Target (HicB-like antitoxin of toxin-antitoxin system domain-containing protein, from Bacteria): MKYKVFVDDNFHYMDESPRYKLGEFKTLEKAINACKKIVDEFLLENYKPGMTSSELTSQYVLYGEDPFIIGADERIPFFTRDYTSLKAEEICQSV
Starting design (a minibinder): SPKRYSPEEAHMMNVERLKKNPEVREEVERIADAHAEEVAEALPKFDSFDTMAEFAASFKEKHGLTKYQAVLFLAYLKILHEELKQ

The predicted pose of the binder on its target:
Amino acid sequence: MKYKVFVDDNFHYMDESPRYKLGEFKTLEKAINACKKIVDEFLLENYKPGMTSSELTSQYVLYGEDPFIIGADERIPFFTRDYTSLKAEEICQSV
Amino acid sequence: SPKRYSPEEAHMMNVERLKKNPEVREEVERIADAHAEEVAEALPKFDSFDTMAEFAASFKEKHGLTKYQAVLFLAYLKILHEELKQ
């Protein structure tokens, strides 16, 4: 049974095809880690010294890619928005 | 995927879109007018793209906007803020 990760990409929506398939993963852990990597890369690329975590999170909310997992018959216990807030706080505190 | 833009690049493209497309601007005006007191109270307080974006992100989550609506709303806030300062 495979977990599929899709990404809604709002930066490129101008052409009506905002969703793409990132990949398929054998385990939920690998699928979650793929989603986290997308968020981490966005936050680190857009962090500026002096940003609050709320400001950094807001950049993701408006402009970030939205990864999500489709898999099996189970509800997926990963919420990108919650992870984003936690990671943004970590980045802003790791000065 | 087509070309990827930074947040600030996408923002300025959306500001230009609103200036060139009255129908798109009218849609976002209706959104802002539905919450006119909230918008009017916030507008003079903005001092950067980051603070304006923070308000727009909060507004999106509070009022259930799509990302598309929210980034156009943010572009609209920029236009209003420029008009306020003139």
């Amino acid at each position: 049974m495979k977990y599929k990760v899709f990404v809604d990409d709002n930066f490129h929506y101008m052409d009506e095809s905002p969703r793409y398939k990132l990949g398929e993963f054998k385990t939920l852990e690998k699928a979650i880690n793929a989603c986290k990597k997308i968020v981490d890369e966005f936050l680190l690329e857009n962090y500026k010294p002096g940003m609050t975590s709320s400001e950094l999170t807001s950049q993701y909310v408006l402009y970030g890619e939205d990864p999500f997992i489709i898999g099996a018959d189970e509800r997926i216990p990963f919420f990108t928005r919650d992870y984003t807030s936690l990671k943004a706080e970590e980045i802003c505190q790791s000065v | 995927s087509p070309k990827r833009y930074s947040p600030e690049e996408a923002h300025m493209m959306n500001v230009e879109r609103l200036k060139k497309n009255p129908e798109v601007r009218e849609e976002v005006e209706r959104i802002a007018d539905a919450h006119a007191e909230e918008v009017a109270e916030a507008l003079p307080k903005f001092d950067s793209f980051d603070t304006m974006a923070e308000f727009a992100a909060s507004f999106k989550e509070k009022h259930g906007l799509t990302k598309y609506q929210a980034v156009l709303f943010l572009a609209y806030l920029k236009i209003l803020h420029e008009e306020l300062k003139q």

Every structure here was computed, and every verdict on binding comes from a predicted interface score, not a measurement.

## Phe49→Met + Ala57→Ser

Both mutations sat on the binder's fourth helix, and together they made a much poorer predicted binder than the starting design, which stayed the running best. Phe49 had packed against the target's Tyr63; Met49 found no lasting partner. Ala57 had touched the target's Ser58, Val61 and Leu62, but Ser57 kept only Ser58. The binder also settled differently, and Ala56 lost Leu62. A likely reason is that flexible Met was a weak substitute for a flat aromatic ring beside Tyr63.

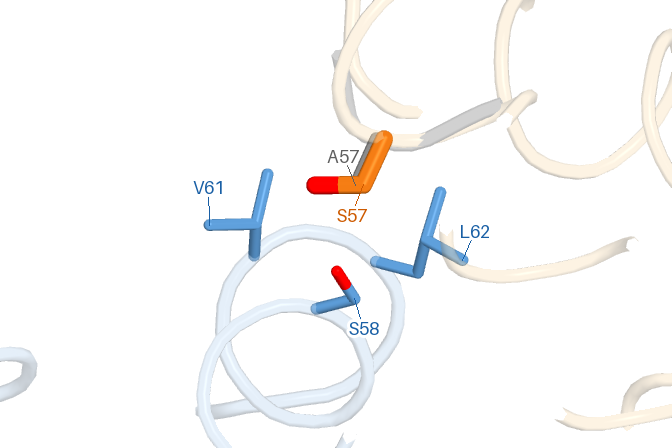
Close-up of Ala57→Ser near the target's Ser58, Val61 and Leu62, with the old side chain in gray, the new one in orange and target residues in blue. These views use one predicted model apiece and draw its polar contacts as dashes; only those that persist from model to model count as bonds in the text.

## Ser1→Asp + Pro2→Tyr + Arg17→Leu + Glu61→Asp

This mutant was predicted to bind far more weakly, so the starting design remained the running best. The model offered no reliable placement for it, which leaves only the old contacts to reason from. Pro2 had packed on the target's His12, Arg17 had grazed Met14, and Ser1 had no steady partner. Glu61, on the fourth helix, had done the most, packing on Val61 and forming a salt bridge with Arg81. Asp is shorter than Glu, so it may have struggled to do both jobs.

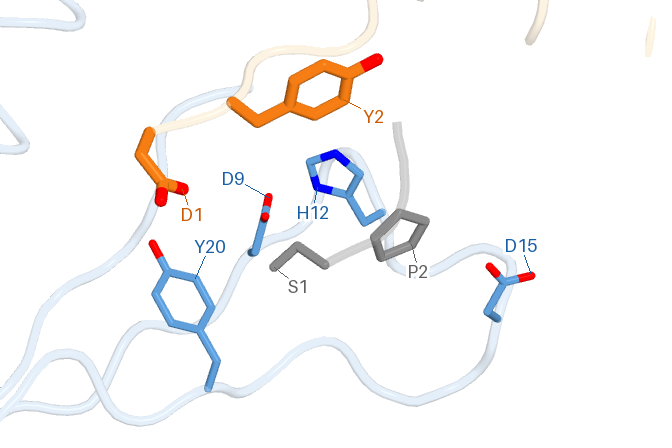
Close-up of Pro2→Tyr and Ser1→Asp, with the mutant laid onto the earlier design's pose, near the target's Asp9, His12, Asp15 and Tyr20.

## Phe49→Val + Ala53→Leu

The pair was expected to reduce affinity, and the running best did not change. On the fourth helix, Val49 lost the contact Phe49 had made with the target's Tyr63. Leu53 gained ground, packing on Leu62 and Tyr63 where Ala53 had made only light contact. The binder shifted, however, and the first helix paid for it: Pro7 lost Asn46 and Ala10 lost Tyr63. Val is much smaller than Phe, which probably left Tyr63 poorly covered from position 49.

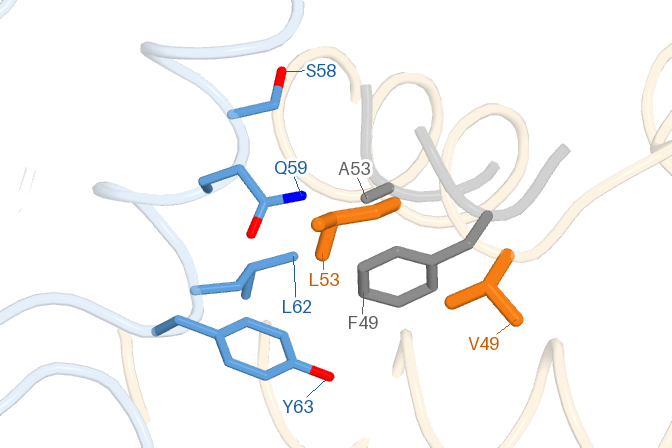
Close-up of Ala53→Leu and Phe49→Val near the target's Ser58, Gln59, Leu62 and Tyr63.

## Ser1→Trp + Pro7→His

This mutant was far inferior by the predicted score, and the starting design was kept. Ser1, in the opening loop, had no steady contact to lose. Pro7, at the start of the first helix, had packed on the target's Asn46 and Tyr63. The predicted complex was too uncertain to show what Trp1 or His7 did instead. One possibility is that polar His suited the face of Tyr63 less well than Pro, though Trp1 may share the blame.

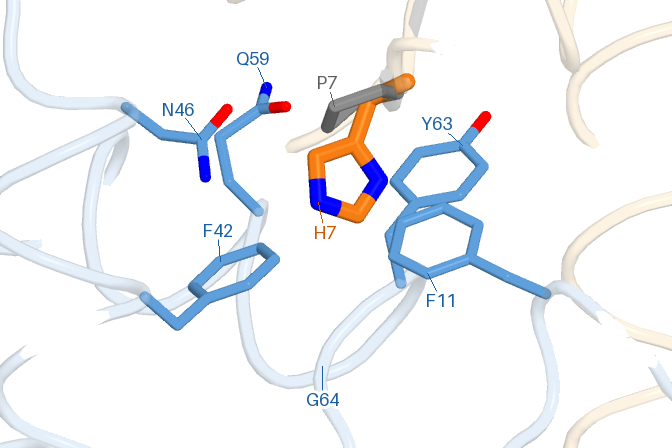
Close-up of Pro7→His, with the mutant laid onto the earlier design's pose, near the target's Phe11, Phe42, Asn46, Gln59, Tyr63 and Gly64.

## Tyr5→Ser + Lys67→Met

The two mutations were predicted to be damaging together, and neither was carried forward. In the opening loop, Ser5 packed on the target's Phe11, which Tyr5 had scarcely met. On the fifth helix, Lys67 had packed on Asn10, hydrogen-bonded to the backbone of Gly64 and formed a salt bridge with Asp66. Met67 kept Asn10 and added Leu62, but lost both polar links. Met carries no charge to pair with Asp66, which probably accounts for at least part of the loss.

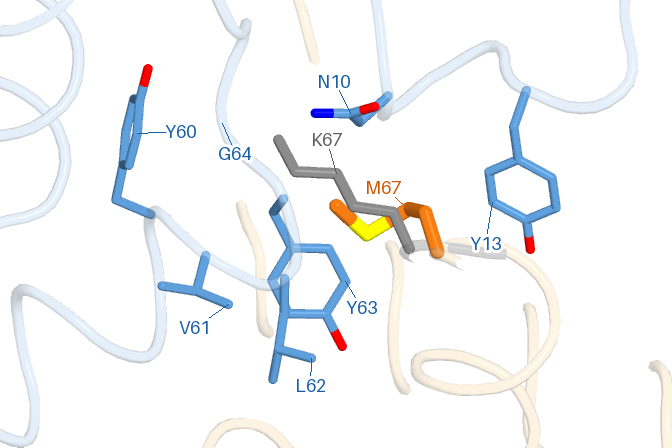
Close-up of Lys67→Met near the target's Asn10, Tyr13, Tyr60, Val61, Leu62, Tyr63 and Gly64.

## Ser1→Arg + Pro7→Trp + Ala57→Asn + Lys67→His

Here was another poorer predicted binder, despite several new contacts, and the running best held its place. Arg1 packed on the target's Tyr20. Trp7 kept Asn46 and Tyr63 and added a hydrogen bond to Asn46, while Asn57 kept all of Ala57's partners and hydrogen-bonded to Ser58. His67 gained Leu62 but gave up the salt bridge with Asp66. Ala56 and Glu61 also lost their packing on Leu62 and Val61. The missing charge pair at Asp66 may have outweighed the gains.

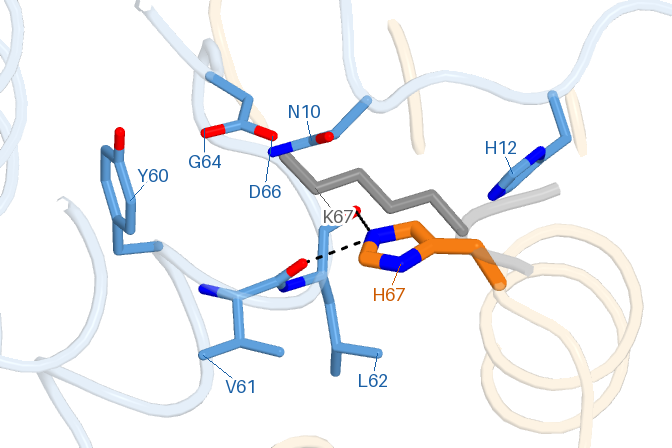
Close-up of Lys67→His near the target's Asn10, His12, Tyr60, Val61, Leu62, Gly64 and Asp66.

## Glu54→Asn + Val71→Thr

This mutant was predicted to bind more tightly than the starting design and became the new running best. On the fourth helix, Glu54 had hydrogen-bonded to the target's Ser54 while sitting near the like-charged Glu55. Asn54 kept that bond, added one to Ser58 and packed on Glu55. On the fifth helix, Thr71 kept Val71's contacts with Leu62 and Tyr63. Uncharged Asn may have been easier to place beside Glu55, but the two mutations were not tested apart.

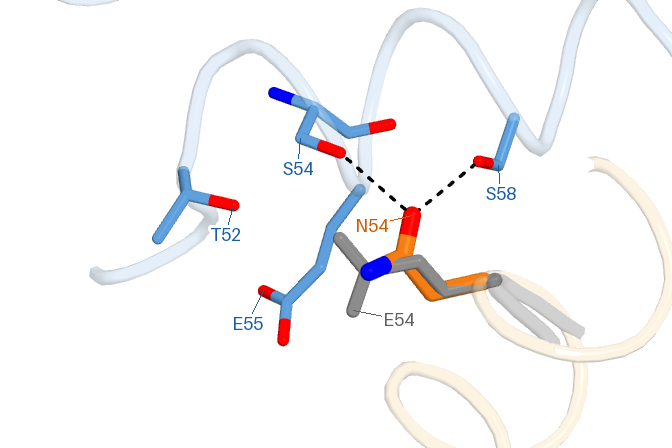
Close-up of Glu54→Asn near the target's Thr52, Ser54, Glu55 and Ser58.

## Phe49→Ile + Lys60→Pro

Made on the Asn54, Thr71 design, these mutations were predicted to be severely damaging, and that design stayed the running best. Both fell on the fourth helix, where Phe49 had packed on the target's Tyr63 and Lys60 on Val61. The model could not settle on an arrangement, so the fate of those contacts is unknown. Pro is a poor fit inside a helix, and at position 60 it may have disturbed the segment that carries much of the interface.

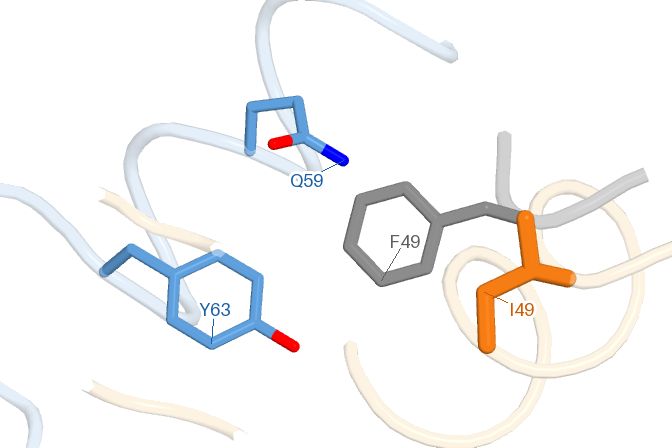
Close-up of Phe49→Ile near the target's Gln59 and Tyr63.

## Glu8→Tyr + Ala53→Arg + Ala56→Val + Ala57→Ser

The result was a much weaker predicted binder, and nothing was carried forward. Glu8, on the first helix, had formed a salt bridge with the target's Lys48, which Tyr8 could not replace. The other three mutations altered the fourth helix where it met the target: Ala53 lightly touched Ser58, Gln59 and Leu62, Ala56 packed on Leu62, and Ala57 packed on Ser58, Val61 and Leu62. No dependable pose emerged. Larger side chains at 53 and 56 may have crowded this close contact.

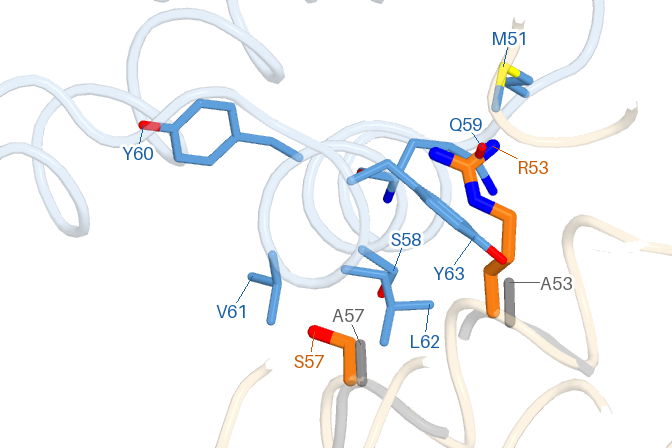
Close-up of Ala57→Ser and Ala53→Arg, with the mutant laid onto the earlier design's pose, near the target's Met51, Ser58, Gln59, Tyr60, Val61, Leu62 and Tyr63.

## Arg17→Leu + Ala70→Ile

By the predicted score this mutant was inferior, and the running best stood. Arg17, on the first helix, had only grazed the target's Tyr13 and Asp15, and Leu17 had no steady partner. Ile70, on the fifth helix, packed on Leu62, which Ala70 had hardly reached. Neighbours lost contacts: Thr71 left Leu62, Glu61 left Val61, and Ala10 traded Tyr13 for Phe11. The extra bulk of Ile70 may have displaced more than it added.

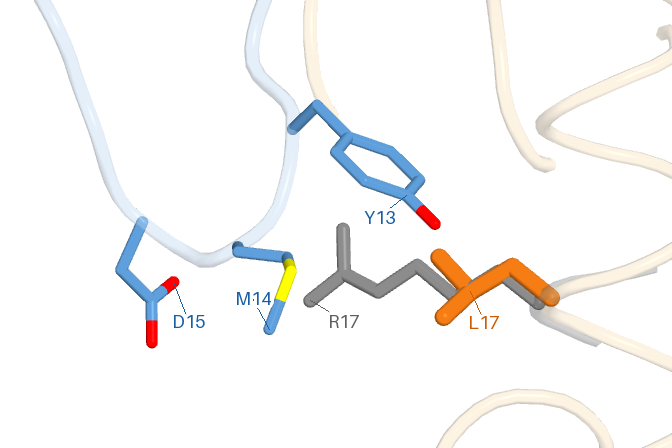
Close-up of Arg17→Leu near the target's Tyr13, Met14 and Asp15.

## Ser6→Val + Pro7→Glu + Asn54→Asp + Lys60→Ile

This combination was expected to reduce affinity sharply, leaving the running best as it was. Ser6 had made no steady contact, but the others had: Pro7 with the target's Asn46 and Tyr63, Asn54 with Ser54, Glu55 and Ser58, and Lys60 with Val61. The model gave no clear picture of the new side chains. Swapping nonpolar Pro7 for a charged Glu may have weakened the packing on Tyr63, but four mutations at once leave the cause open.

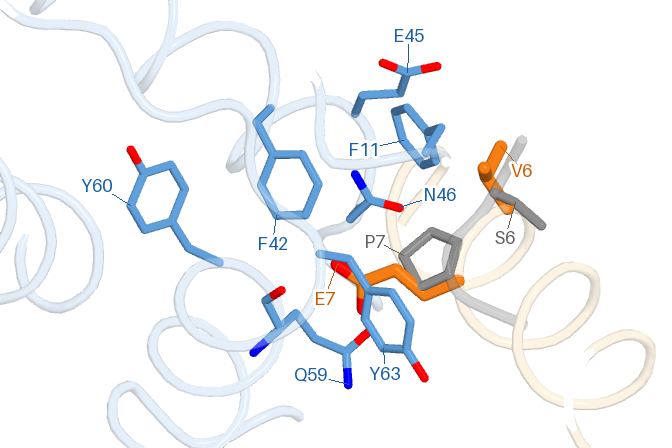
Close-up of Pro7→Glu and Ser6→Val, with the mutant laid onto the earlier design's pose, near the target's Phe11, Phe42, Glu45, Asn46, Gln59, Tyr60 and Tyr63.

## Tyr5→Pro + Ala10→Gln + Asn54→Glu + Ser58→Lys

Together these mutations were predicted to be advantageous, and the mutant became the new running best. Pro5 packed on the target's Phe11, whereas Tyr5 had packed on Tyr13. Gln10 kept Ala10's contact with Tyr63 and exchanged Tyr13 for Phe11. Glu54, the starting residue restored, still hydrogen-bonded to Ser54 but lost Ser58 and again sat near Glu55. Lys58 just brushed Ser54. Unchanged Arg4 gained a salt bridge with Asp9, an attraction that may have contributed. No single mutation can claim the credit.

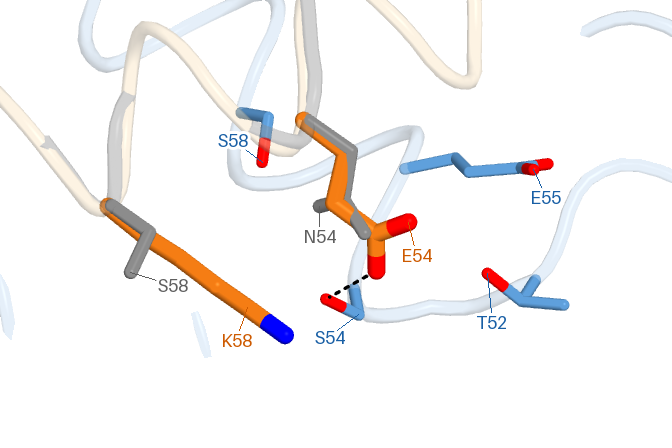
Close-up of Asn54→Glu and Ser58→Lys near the target's Thr52, Ser54, Glu55 and Ser58.

## Lys58→Leu + Glu61→Trp

The mutant was predicted to bind more weakly than the running best, which was retained. Leu58 lost even the faint touch Lys58 had made with the target's Ser54. Glu61 had packed on Val61 and Arg81 and formed a salt bridge with Arg81; Trp61 only skimmed Arg81. Nearby, Ala56 lost Leu62 and Lys60 lost Val61. Trp is large but uncharged, so losing the pairing with Arg81 is a reasonable explanation.

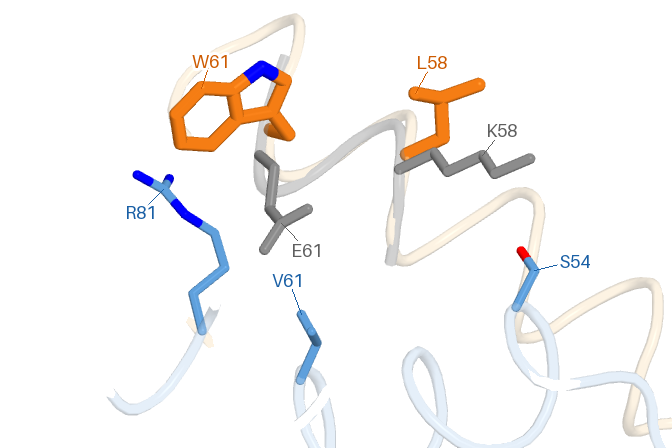
Close-up of Glu61→Trp and Lys58→Leu near the target's Ser54, Val61 and Arg81.

## Phe49→His + Thr71→Val

This pair made a far poorer predicted binder, and both mutations were dropped. The binder moved on the target, and neither His49 nor Val71 held a steady contact. Phe49 had packed on the target's Tyr63, and Thr71 on Leu62 and Tyr63. Arg4 also lost Asp9, Ala56 lost Leu62 and Leu74 lost Tyr63. Since Val71 had made both of its contacts in the starting design, the smaller, more polar His49 is the likelier culprit, though this was not isolated.

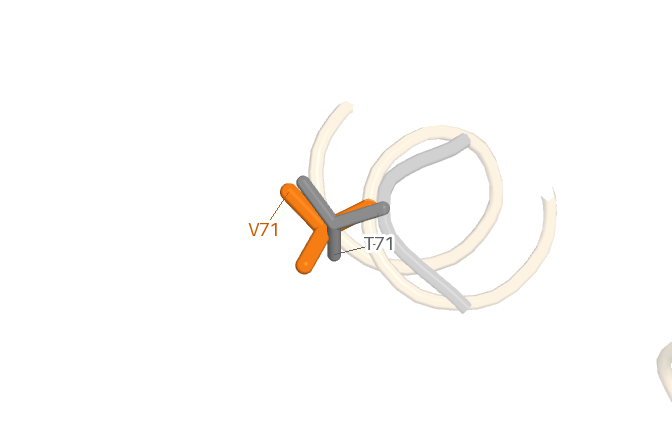
Close-up of Thr71→Val, with the old binder laid onto the new pose and no target residue close enough to be drawn.

## Arg4→Leu + Pro5→Trp + Phe49→Tyr + Leu74→Phe

Predicted affinity fell steeply, and the running best was unchanged. Arg4 had been a hub in the opening loop, with salt bridges to the target's Asp9 and Glu65, packing on Phe11 and a hydrogen bond to the backbone of Tyr63. Pro5 had packed on Phe11, and both Phe49 and Leu74 on Tyr63. The mutant's pose was too doubtful to read. Leu4 cannot pair with two acidic residues, which may explain much of the drop.

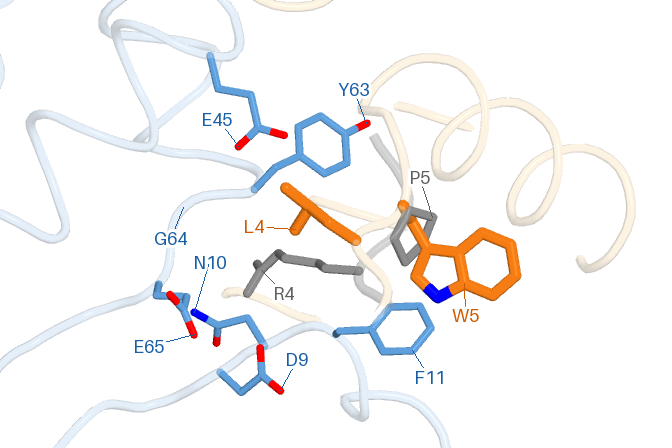
Close-up of Arg4→Leu and Pro5→Trp, with the mutant laid onto the earlier design's pose, near the target's Asp9, Asn10, Phe11, Glu45, Tyr63, Gly64 and Glu65.

## Ala57→Leu + Glu61→Asp

These mutations were predicted to be strongly damaging, so the running best was kept. Leu57 still packed on the target's Ser58, Val61 and Leu62, and Asp61 still paired with Arg81 but lost its packing on Val61. Around them, Ala56 lost Leu62, Lys60 lost Val61 and Arg4 lost Phe11. The bulk of Leu57 may have pushed the helix away from its close fit.

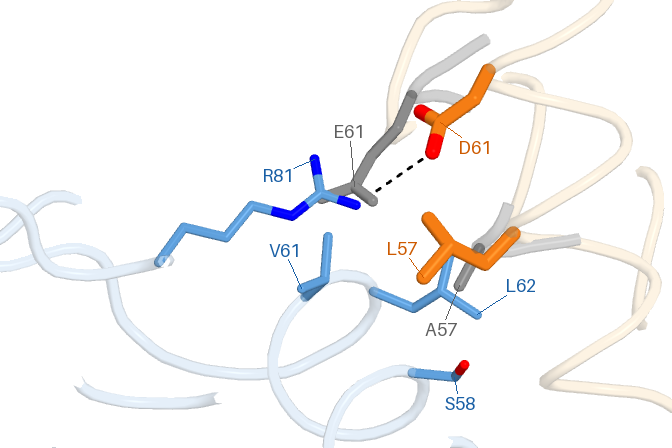
Close-up of Ala57→Leu and Glu61→Asp near the target's Ser58, Val61, Leu62 and Arg81.

## The overall best

The best design was the Tyr5→Pro + Ala10→Gln + Asn54→Glu + Ser58→Lys mutant, which also carried Thr71. It is predicted to bind far more tightly than the starting design.

Final design: SPKRPSPEEQHMMNVERLKKNPEVREEVERIADAHAEEVAEALPKFDSFDTMAEFAAKFKEKHGLTKYQATLFLAYLKILHEELKQ

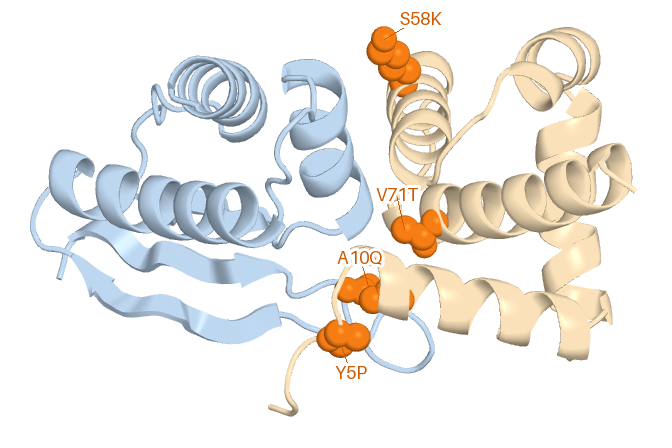
The whole final complex, with the target in pale blue, the binder in pale orange and the side chains that differ from the start as orange spheres.

## What this target wants from a binder

The predictions favor a binder that covers the target's Tyr63 and the neighbouring Val61 and Leu62 with nonpolar side chains, then pairs charges around the edge. Phe49 looks central: Met, Val, Ile, His and Tyr all appeared in losing mutants, though always with other mutations. Position 57 seems to want something small and nonpolar, since Ser, Asn and Leu fared no better than Ala, even where contacts survived.

Charged side chains should face their opposites: Arg4 toward Asp9 and Glu65, Glu61 toward Arg81, and Lys67 toward Asp66. No replacement tested at these positions came out ahead. Asp61 could keep the salt bridge, but not the packing on Val61.

Elsewhere there is some latitude. Pro7 suits Asn46 and Tyr63, and none of its replacements appeared in a winning mutant. Position 71 accepts Thr, and position 54 worked as either Asn or Glu. Pro5 and Gln10, both near Phe11, arrived in a winning group, so their separate value is unknown.

The predictions advise against Pro within the fourth helix, extra bulk where that helix lies close to the target, and trading a charge pair for a greasy contact. New contacts alone were no guarantee of a better predicted binder.